Student: An exposed phenylalanine sits among arginines and lysines at this site on the prophage integrase IntA from Pseudidiomarina. The target sequence is: MPRNTKPLSAREVSEAKPKDKEYNLSDGQGLHLRVKPSGKRVWIFNYFEPFTKRRRNLTLGTFPDLSLALAREKRQQNRELLAQDIDPISHRDEQFETKRAAANNTFKAGRV

The starting antibody Fv is: VH: EVQLVESGGGLVQPGGSLRLSCAASEFGLSDFDMSWVRQAPGKGLEWVSVILTSGKTDYADSVKGRFTISRDNSKNTLYLQMNSLRAEDTGVYYCARVEFPLLEYWGQGTLVTVSS VL: DIQMTQSPSSLSASVGDRVTITCQASQDIDYSKNWYQQKPGKAPKLLIFDADDPHTGVPSRFSASGSGTDFTFTISSLQPEDIATYYCHQNYQLPLTFGQGTRLEIK

How do they meet?

Tutor: That phenylalanine is Phe48, on a strand, and HC Leu52, HC Pro101, LC Leu94 and LC Leu96 gather around it. HC and LC mark the binder's heavy and light chains, each numbered sequentially, and unprefixed residues are the target's. Every structure and outcome here is a computed, presumably reasonable estimate, and none is measured.

Student: Would HC Thr53Trp + HC Pro101Phe hurt binding?

Tutor: No, it is predicted to help, and this candidate becomes the incumbent, the design we build on. In CDR-H2, the tryptophan trades hydrogen bonds to Arg79 for packing against Phe45, Arg79 and Leu82, while still touching Gln29. In CDR-H3, the phenylalanine keeps proline's contacts with Phe48 and Arg55 and adds Asn46 and Tyr47. Both plausibly bury more surface, but neither can be credited alone.

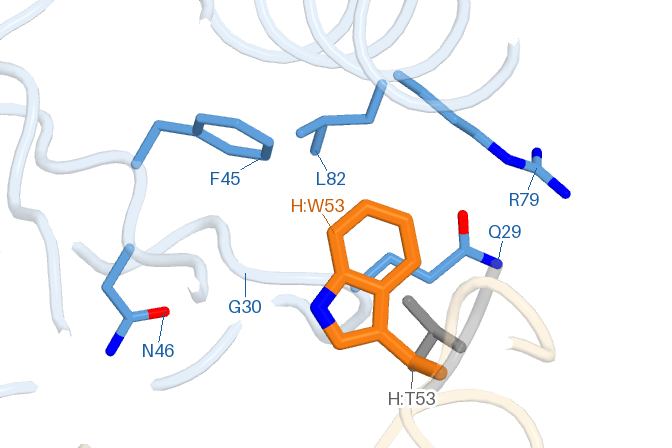
HC Thr53Trp near Gln29, Phe45, Arg79 and Leu82, with the old side chain gray, the new one orange and target residues blue. Throughout, dashed lines are the polar contacts of just the one model drawn; the text counts only contacts that most of the models share.

Student: After HC Ser54Val, how well does it bind?

Tutor: Better, by the prediction, so the valine stays. This CDR-H2 serine has no steady partner, whereas valine rests against Leu82 on a helix, a natural hydrophobic pairing. Salt bridges from HC Glu99 and HC Glu104 to Arg3 also appear.

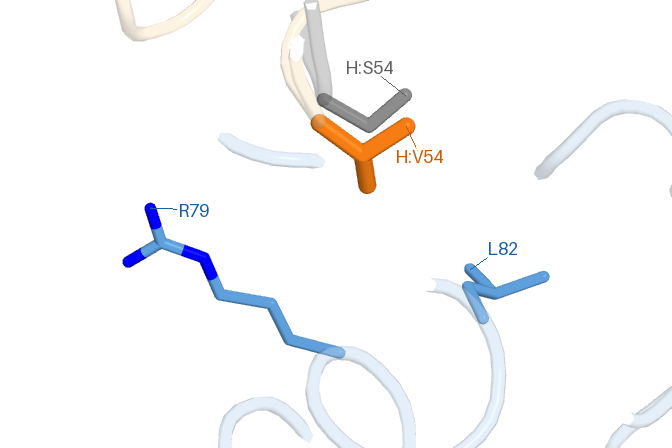
HC Ser54Val beside Arg79 and Leu82.

Student: Does HC Leu52Asp + HC Trp53Thr make a better or a worse binder?

Tutor: A far worse one is predicted, and the incumbent stands. Threonine recovers its hydrogen bonds to Arg79, but aspartate loses leucine's contact with Phe48, and LC Leu96 leaves that ring too. Putting a charge into this hydrophobic cluster is the likelier culprit, though the two effects aren't separated.

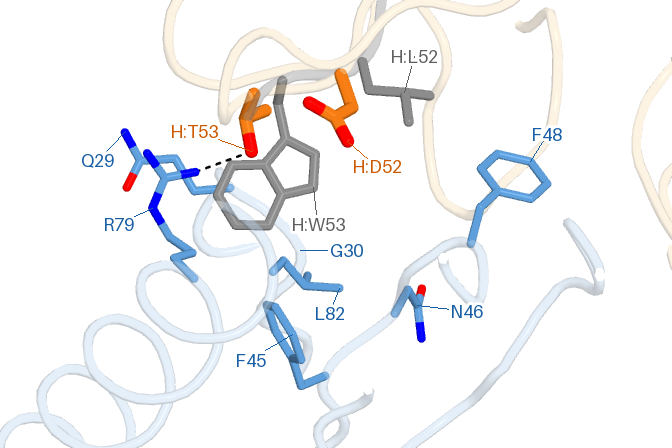
HC Leu52Asp + HC Trp53Thr with Gln29, Phe48 and Arg79.

Student: True or false: HC Trp53Ser + HC Phe100Met + HC Glu104Asp + LC Tyr92Leu would boost affinity.

Tutor: True, predicted affinity rises, and all four carry forward. Serine hydrogen-bonds to Arg79 in place of tryptophan's packing, and methionine covers Asn24, His32 and Asn46 as phenylalanine does. The shorter aspartate loses the Arg3 salt bridge. In CDR-L3, leucine gives up a hydrogen bond to Arg54 but still lies against it and keeps the backbone bond to Arg55. Elsewhere, HC Val54 reaches Arg79 and HC Lys56 reaches Ala83, while other salt bridges vanish. These mixed changes don't single out a cause.

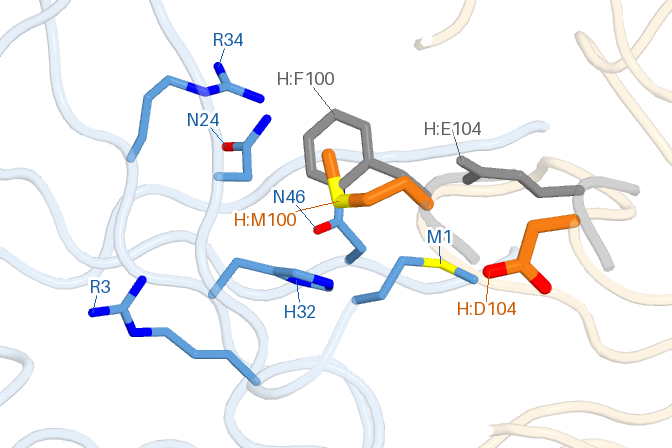
HC Phe100Met + HC Glu104Asp with Arg3, Asn24, His32 and Asn46.

Student: Would HC Asp31His + HC Ser53Asp + LC Asn91Glu + LC Leu94Trp weaken its hold?

Tutor: Yes, it's predicted to hurt badly, so none is kept. In the incumbent, these positions engage Gln29, Arg79, Arg55 and, through LC Leu94, Phe48 and Lys53. The candidate can't be placed reliably on the target, so its contacts are unknown. Tryptophan might crowd Phe48, but that is conjecture.

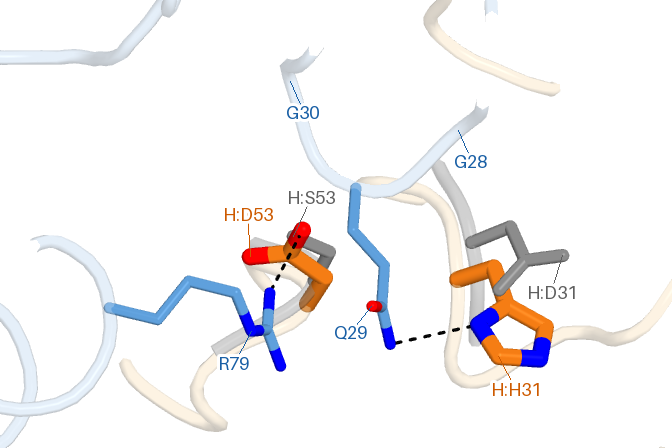
HC Asp31His + HC Ser53Asp near Gln29 and Arg79.

Student: How does binding look after HC Asp31Asn + LC Ser32Asp?

Tutor: It is expected to be weaker, and the incumbent remains. In CDR-H1, asparagine keeps the contacts with Gln29 and adds a hydrogen bond. In CDR-L1, aspartate replaces a hydrogen bond to Arg55 with packing and a salt bridge. Both look attractive, so the contacts don't explain the decline.

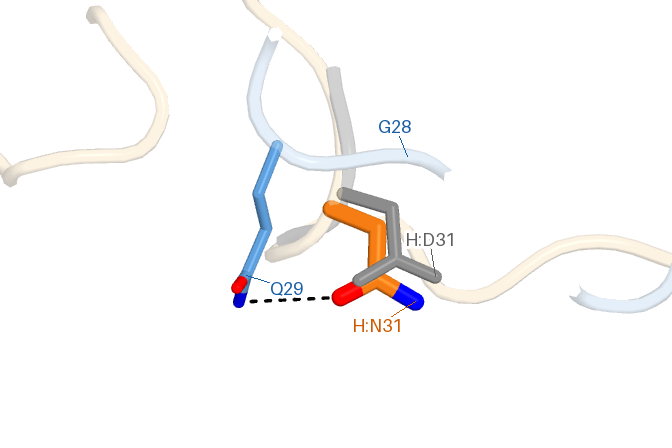
HC Asp31Asn beside Gly28 and Gln29.

Student: Is the binder better or worse with LC Asp53Lys?

Tutor: Neither; predicted binding stays comparable, and the aspartate is retained. Reversing this CDR-L2 charge removes a salt bridge to Lys21 and supplies no lasting replacement, which suggests that the bridge contributes little.

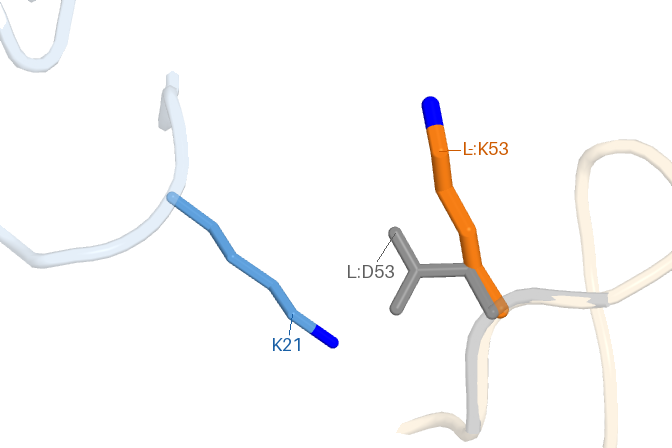
LC Asp53Lys near Lys21.

Student: True or false: HC Phe32Tyr would raise affinity.

Tutor: False; computed affinity stays about level, so it isn't adopted. This CDR-H1 phenylalanine only grazes Asn4 and Ser26, while tyrosine hydrogen-bonds to the Asn4 backbone. The new bond may merely repay the cost of taking those groups out of water.

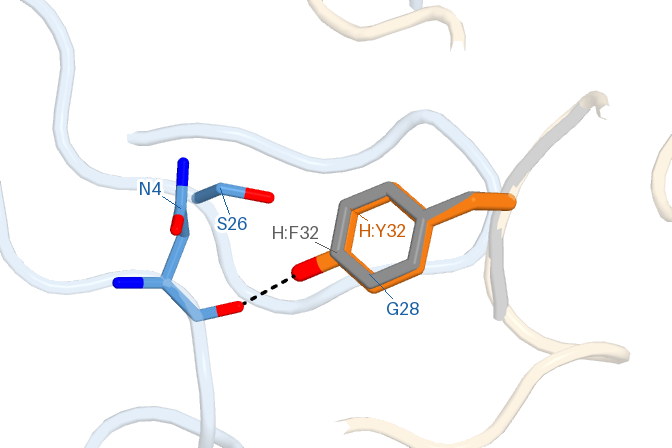
HC Phe32Tyr with Asn4, Ser26 and Gly28.

Student: Would HC Asp33Gln + LC Ser32Gly hurt how it sticks?

Tutor: Yes, it's predicted to hurt, and both are dropped. Glutamine lies against Phe48, which aspartate hardly reaches, but glycine loses serine's hydrogen bond to Arg55, even as LC Asp50 gains a salt bridge there. Both candidates replacing LC Ser32 fare worse, hinting that serine suits the spot, although each carries another substitution.

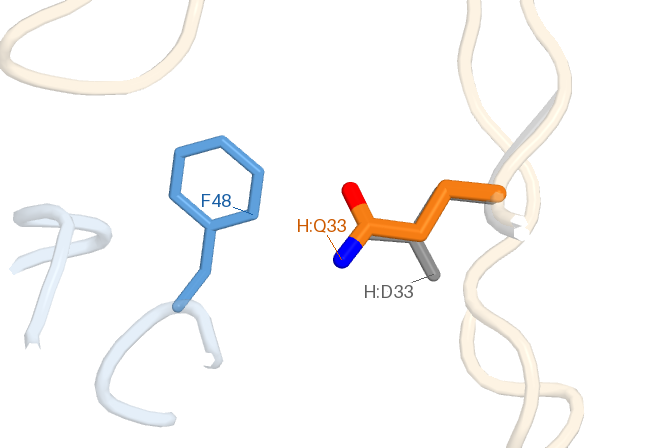
HC Asp33Gln beside Phe48.

Student: After HC Phe27His + HC Asp58Ser + LC Leu92Phe + LC Leu94Arg, how well does it bind?

Tutor: Far less well, the prediction says, so we keep the incumbent. There, the two HC residues only brush Thr5 and Lys53, while the LC leucines cover Phe48, Lys53 and Arg54 and pair with the target's backbone. No dependable arrangement emerges for the candidate. An arginine facing this positive loop could be repelled, but its effect isn't isolated.

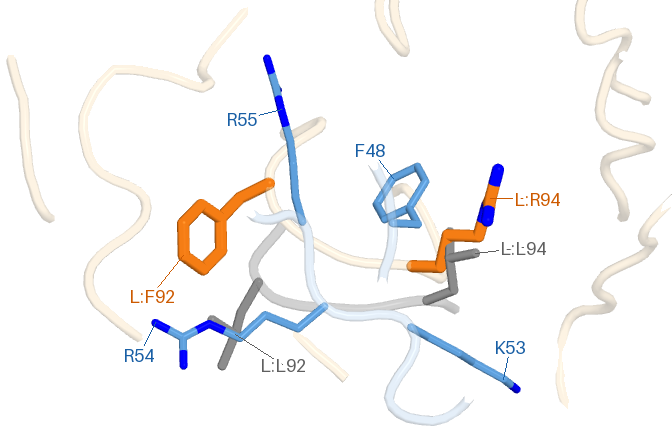
LC Leu92Phe + LC Leu94Arg with Phe48, Lys53, Arg54 and Arg55.

Student: Does HC Glu26Tyr + HC Phe32Leu + HC Asp33Trp + HC Phe101Glu give a better or a worse binder?

Tutor: A much worse one, as modelled, and it is set aside. The three original CDR-H1 residues touch the target lightly, whereas HC Phe101 spans Asn46, Tyr47, Phe48 and Arg55. Exchanging that ring for a charge is a plausible cause, but the candidate's position is too uncertain to show it.

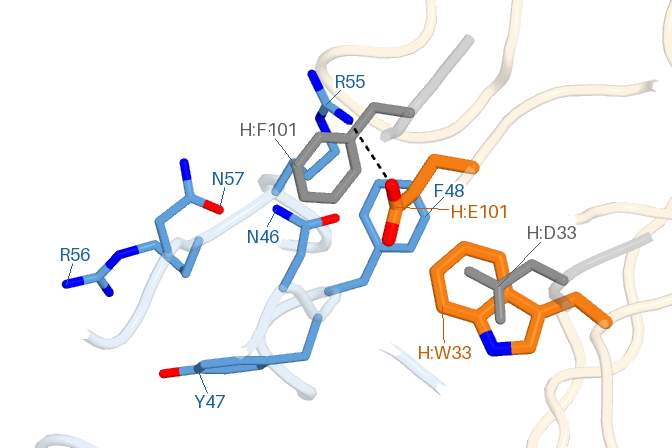
HC Asp33Trp + HC Phe101Glu with Asn46, Tyr47, Phe48 and Arg55.

Student: True or false: HC Glu99Asp + LC His55Glu would improve affinity.

Tutor: True, predicted affinity goes up, making this the incumbent. The shorter CDR-H3 acid stops packing against His32 but keeps its hydrogen bonds to Ser26 and His32. In CDR-L2, glutamate forms a salt bridge to Arg3 where histidine has no stable partner. HC Phe27, HC Phe32 and HC Asp104 also settle against Thr5, Gly28 and Arg3, respectively. Together, the substitutions may fit the target's N-terminal segment better.

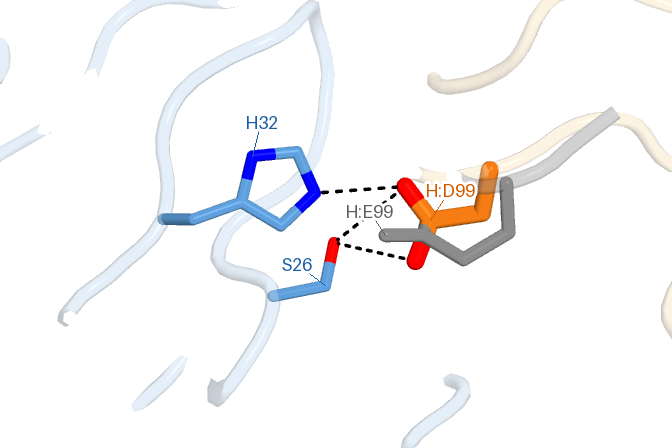
HC Glu99Asp beside Ser26 and His32.

Student: Would LC Asp53Asn harm binding?

Tutor: No, little effect is expected, and the incumbent is unchanged. The salt bridge to Lys21 becomes a hydrogen bond, and LC Leu96 slips off Phe48. As with lysine at this position, the negative charge seems dispensable.

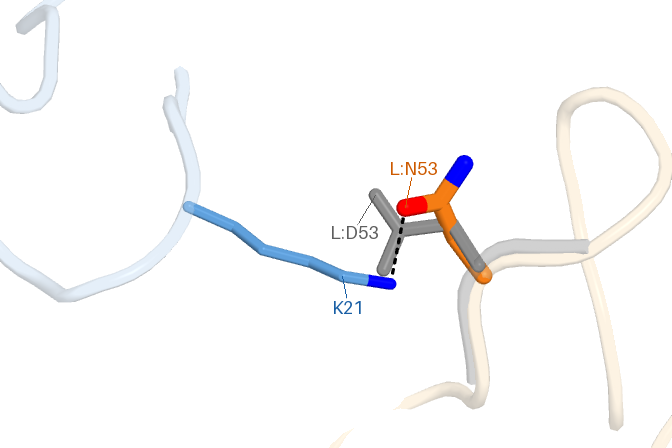
LC Asp53Asn near Lys21.

Student: How well does it hold after HC Ser53Gly + HC Arg97Leu?

Tutor: Less well in the prediction, so neither carries forward. Glycine loses the hydrogen bonds to Arg79, and leucine in CDR-H3 loses arginine's bond to the Asn4 backbone. HC Glu26 also releases Thr5. New packing against Pro2 and Thr5 apparently fails to make up for these polar links.

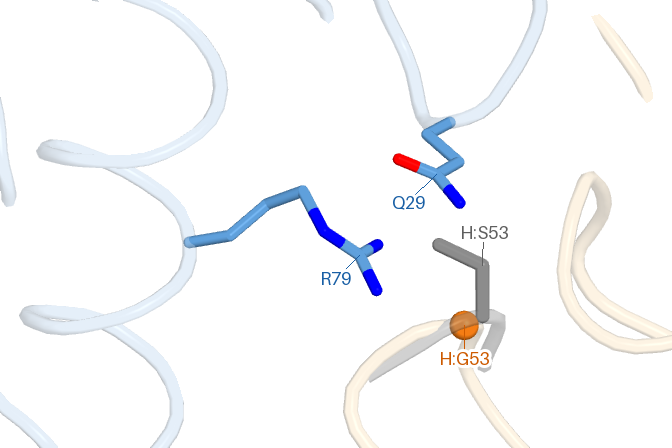
HC Ser53Gly with Gln29 and Arg79.

Student: Is HC Ser53Met + HC Phe101Met + HC Asp104Asn + HC Tyr105Asn a change for better or worse?

Tutor: Predicted binding is far worse, and the incumbent holds. HC Met53 touches Gln29 instead of bonding to Arg79, and HC Met101 keeps Phe48 and Arg55 but misses Asn46 and Tyr47. HC Asn104 scarcely reaches Arg3, while HC Asn105 loses tyrosine's hold on Arg3 and Thr5. Although HC Asp58 gains a salt bridge to Lys53, the erosion of several patches probably outweighs it.

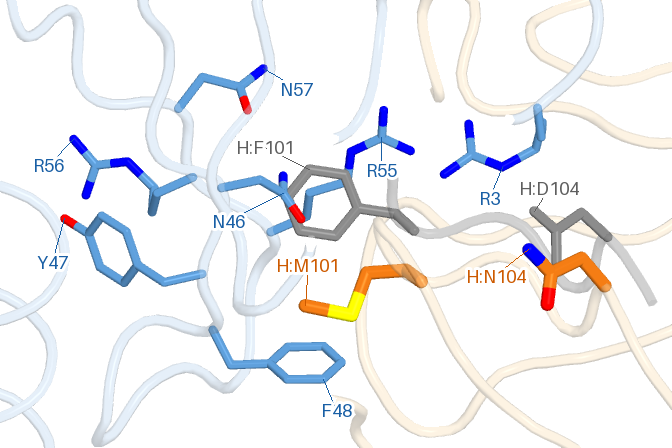
HC Phe101Met + HC Asp104Asn with Arg3, Asn46, Tyr47, Phe48 and Arg55.

Student: True or false: LC Thr56Ala would boost affinity.

Tutor: False; modelled affinity is about the same, and threonine stays. Alanine gives up this CDR-L2 contact with Met1, while HC Glu26 gains a salt bridge to Lys6. Touching the very tip of the target's chain may be worth little.

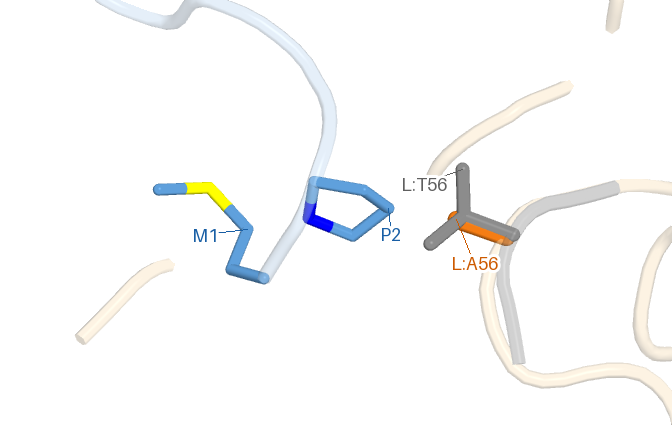
LC Thr56Ala near Met1 and Pro2.

Student: Which design comes out best overall?

Tutor: The incumbent, carrying HC Thr53Ser + HC Ser54Val + HC Glu99Asp + HC Phe100Met + HC Pro101Phe + HC Glu104Asp + LC His55Glu + LC Tyr92Leu. It is predicted to bind far better than the start, with a confidently modelled interface. Its sequence is: VH: EVQLVESGGGLVQPGGSLRLSCAASEFGLSDFDMSWVRQAPGKGLEWVSVILSVGKTDYADSVKGRFTISRDNSKNTLYLQMNSLRAEDTGVYYCARVDMFLLDYWGQGTLVTVSS VL: DIQMTQSPSSLSASVGDRVTITCQASQDIDYSKNWYQQKPGKAPKLLIFDADDPETGVPSRFSASGSGTDFTFTISSLQPEDIATYYCHQNLQLPLTFGQGTRLEIK

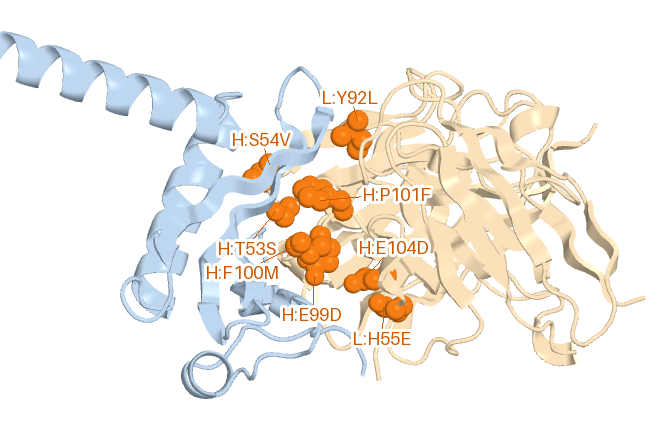
The whole final complex, with the target pale blue, the binder pale orange and side chains that differ from the start as orange spheres.

Student: So what does this target want from a binder?

Tutor: The predictions favor a hydrophobic collar around Phe48, with phenylalanine at HC 101 and leucines at HC 52, LC 94 and LC 96. Alongside it, CDR-L3 pairs with the backbone of Lys53 and Arg55. At the helix, they favor valine at HC 54 against Leu82, the only gain traced to a single substitution. A small hydroxyl side chain at HC 53 suits Arg79, though tryptophan is also accommodated.

The favored polar contacts include a short acid at HC 99 for Ser26 and His32, glutamate at LC 55 for Arg3, and bonds from HC Arg97 and HC Tyr105 to the N-terminal backbone. The tested substitutions at HC 32 alone, LC 53 and LC 56 make little difference.

The predictions argue against charges at HC 52, HC 101 or LC 94, and against stripping the bonds to Arg79 and the N-terminal segment, although that evidence comes from combined substitutions. Even on this positively charged surface, an extra salt bridge doesn't guarantee better predicted binding.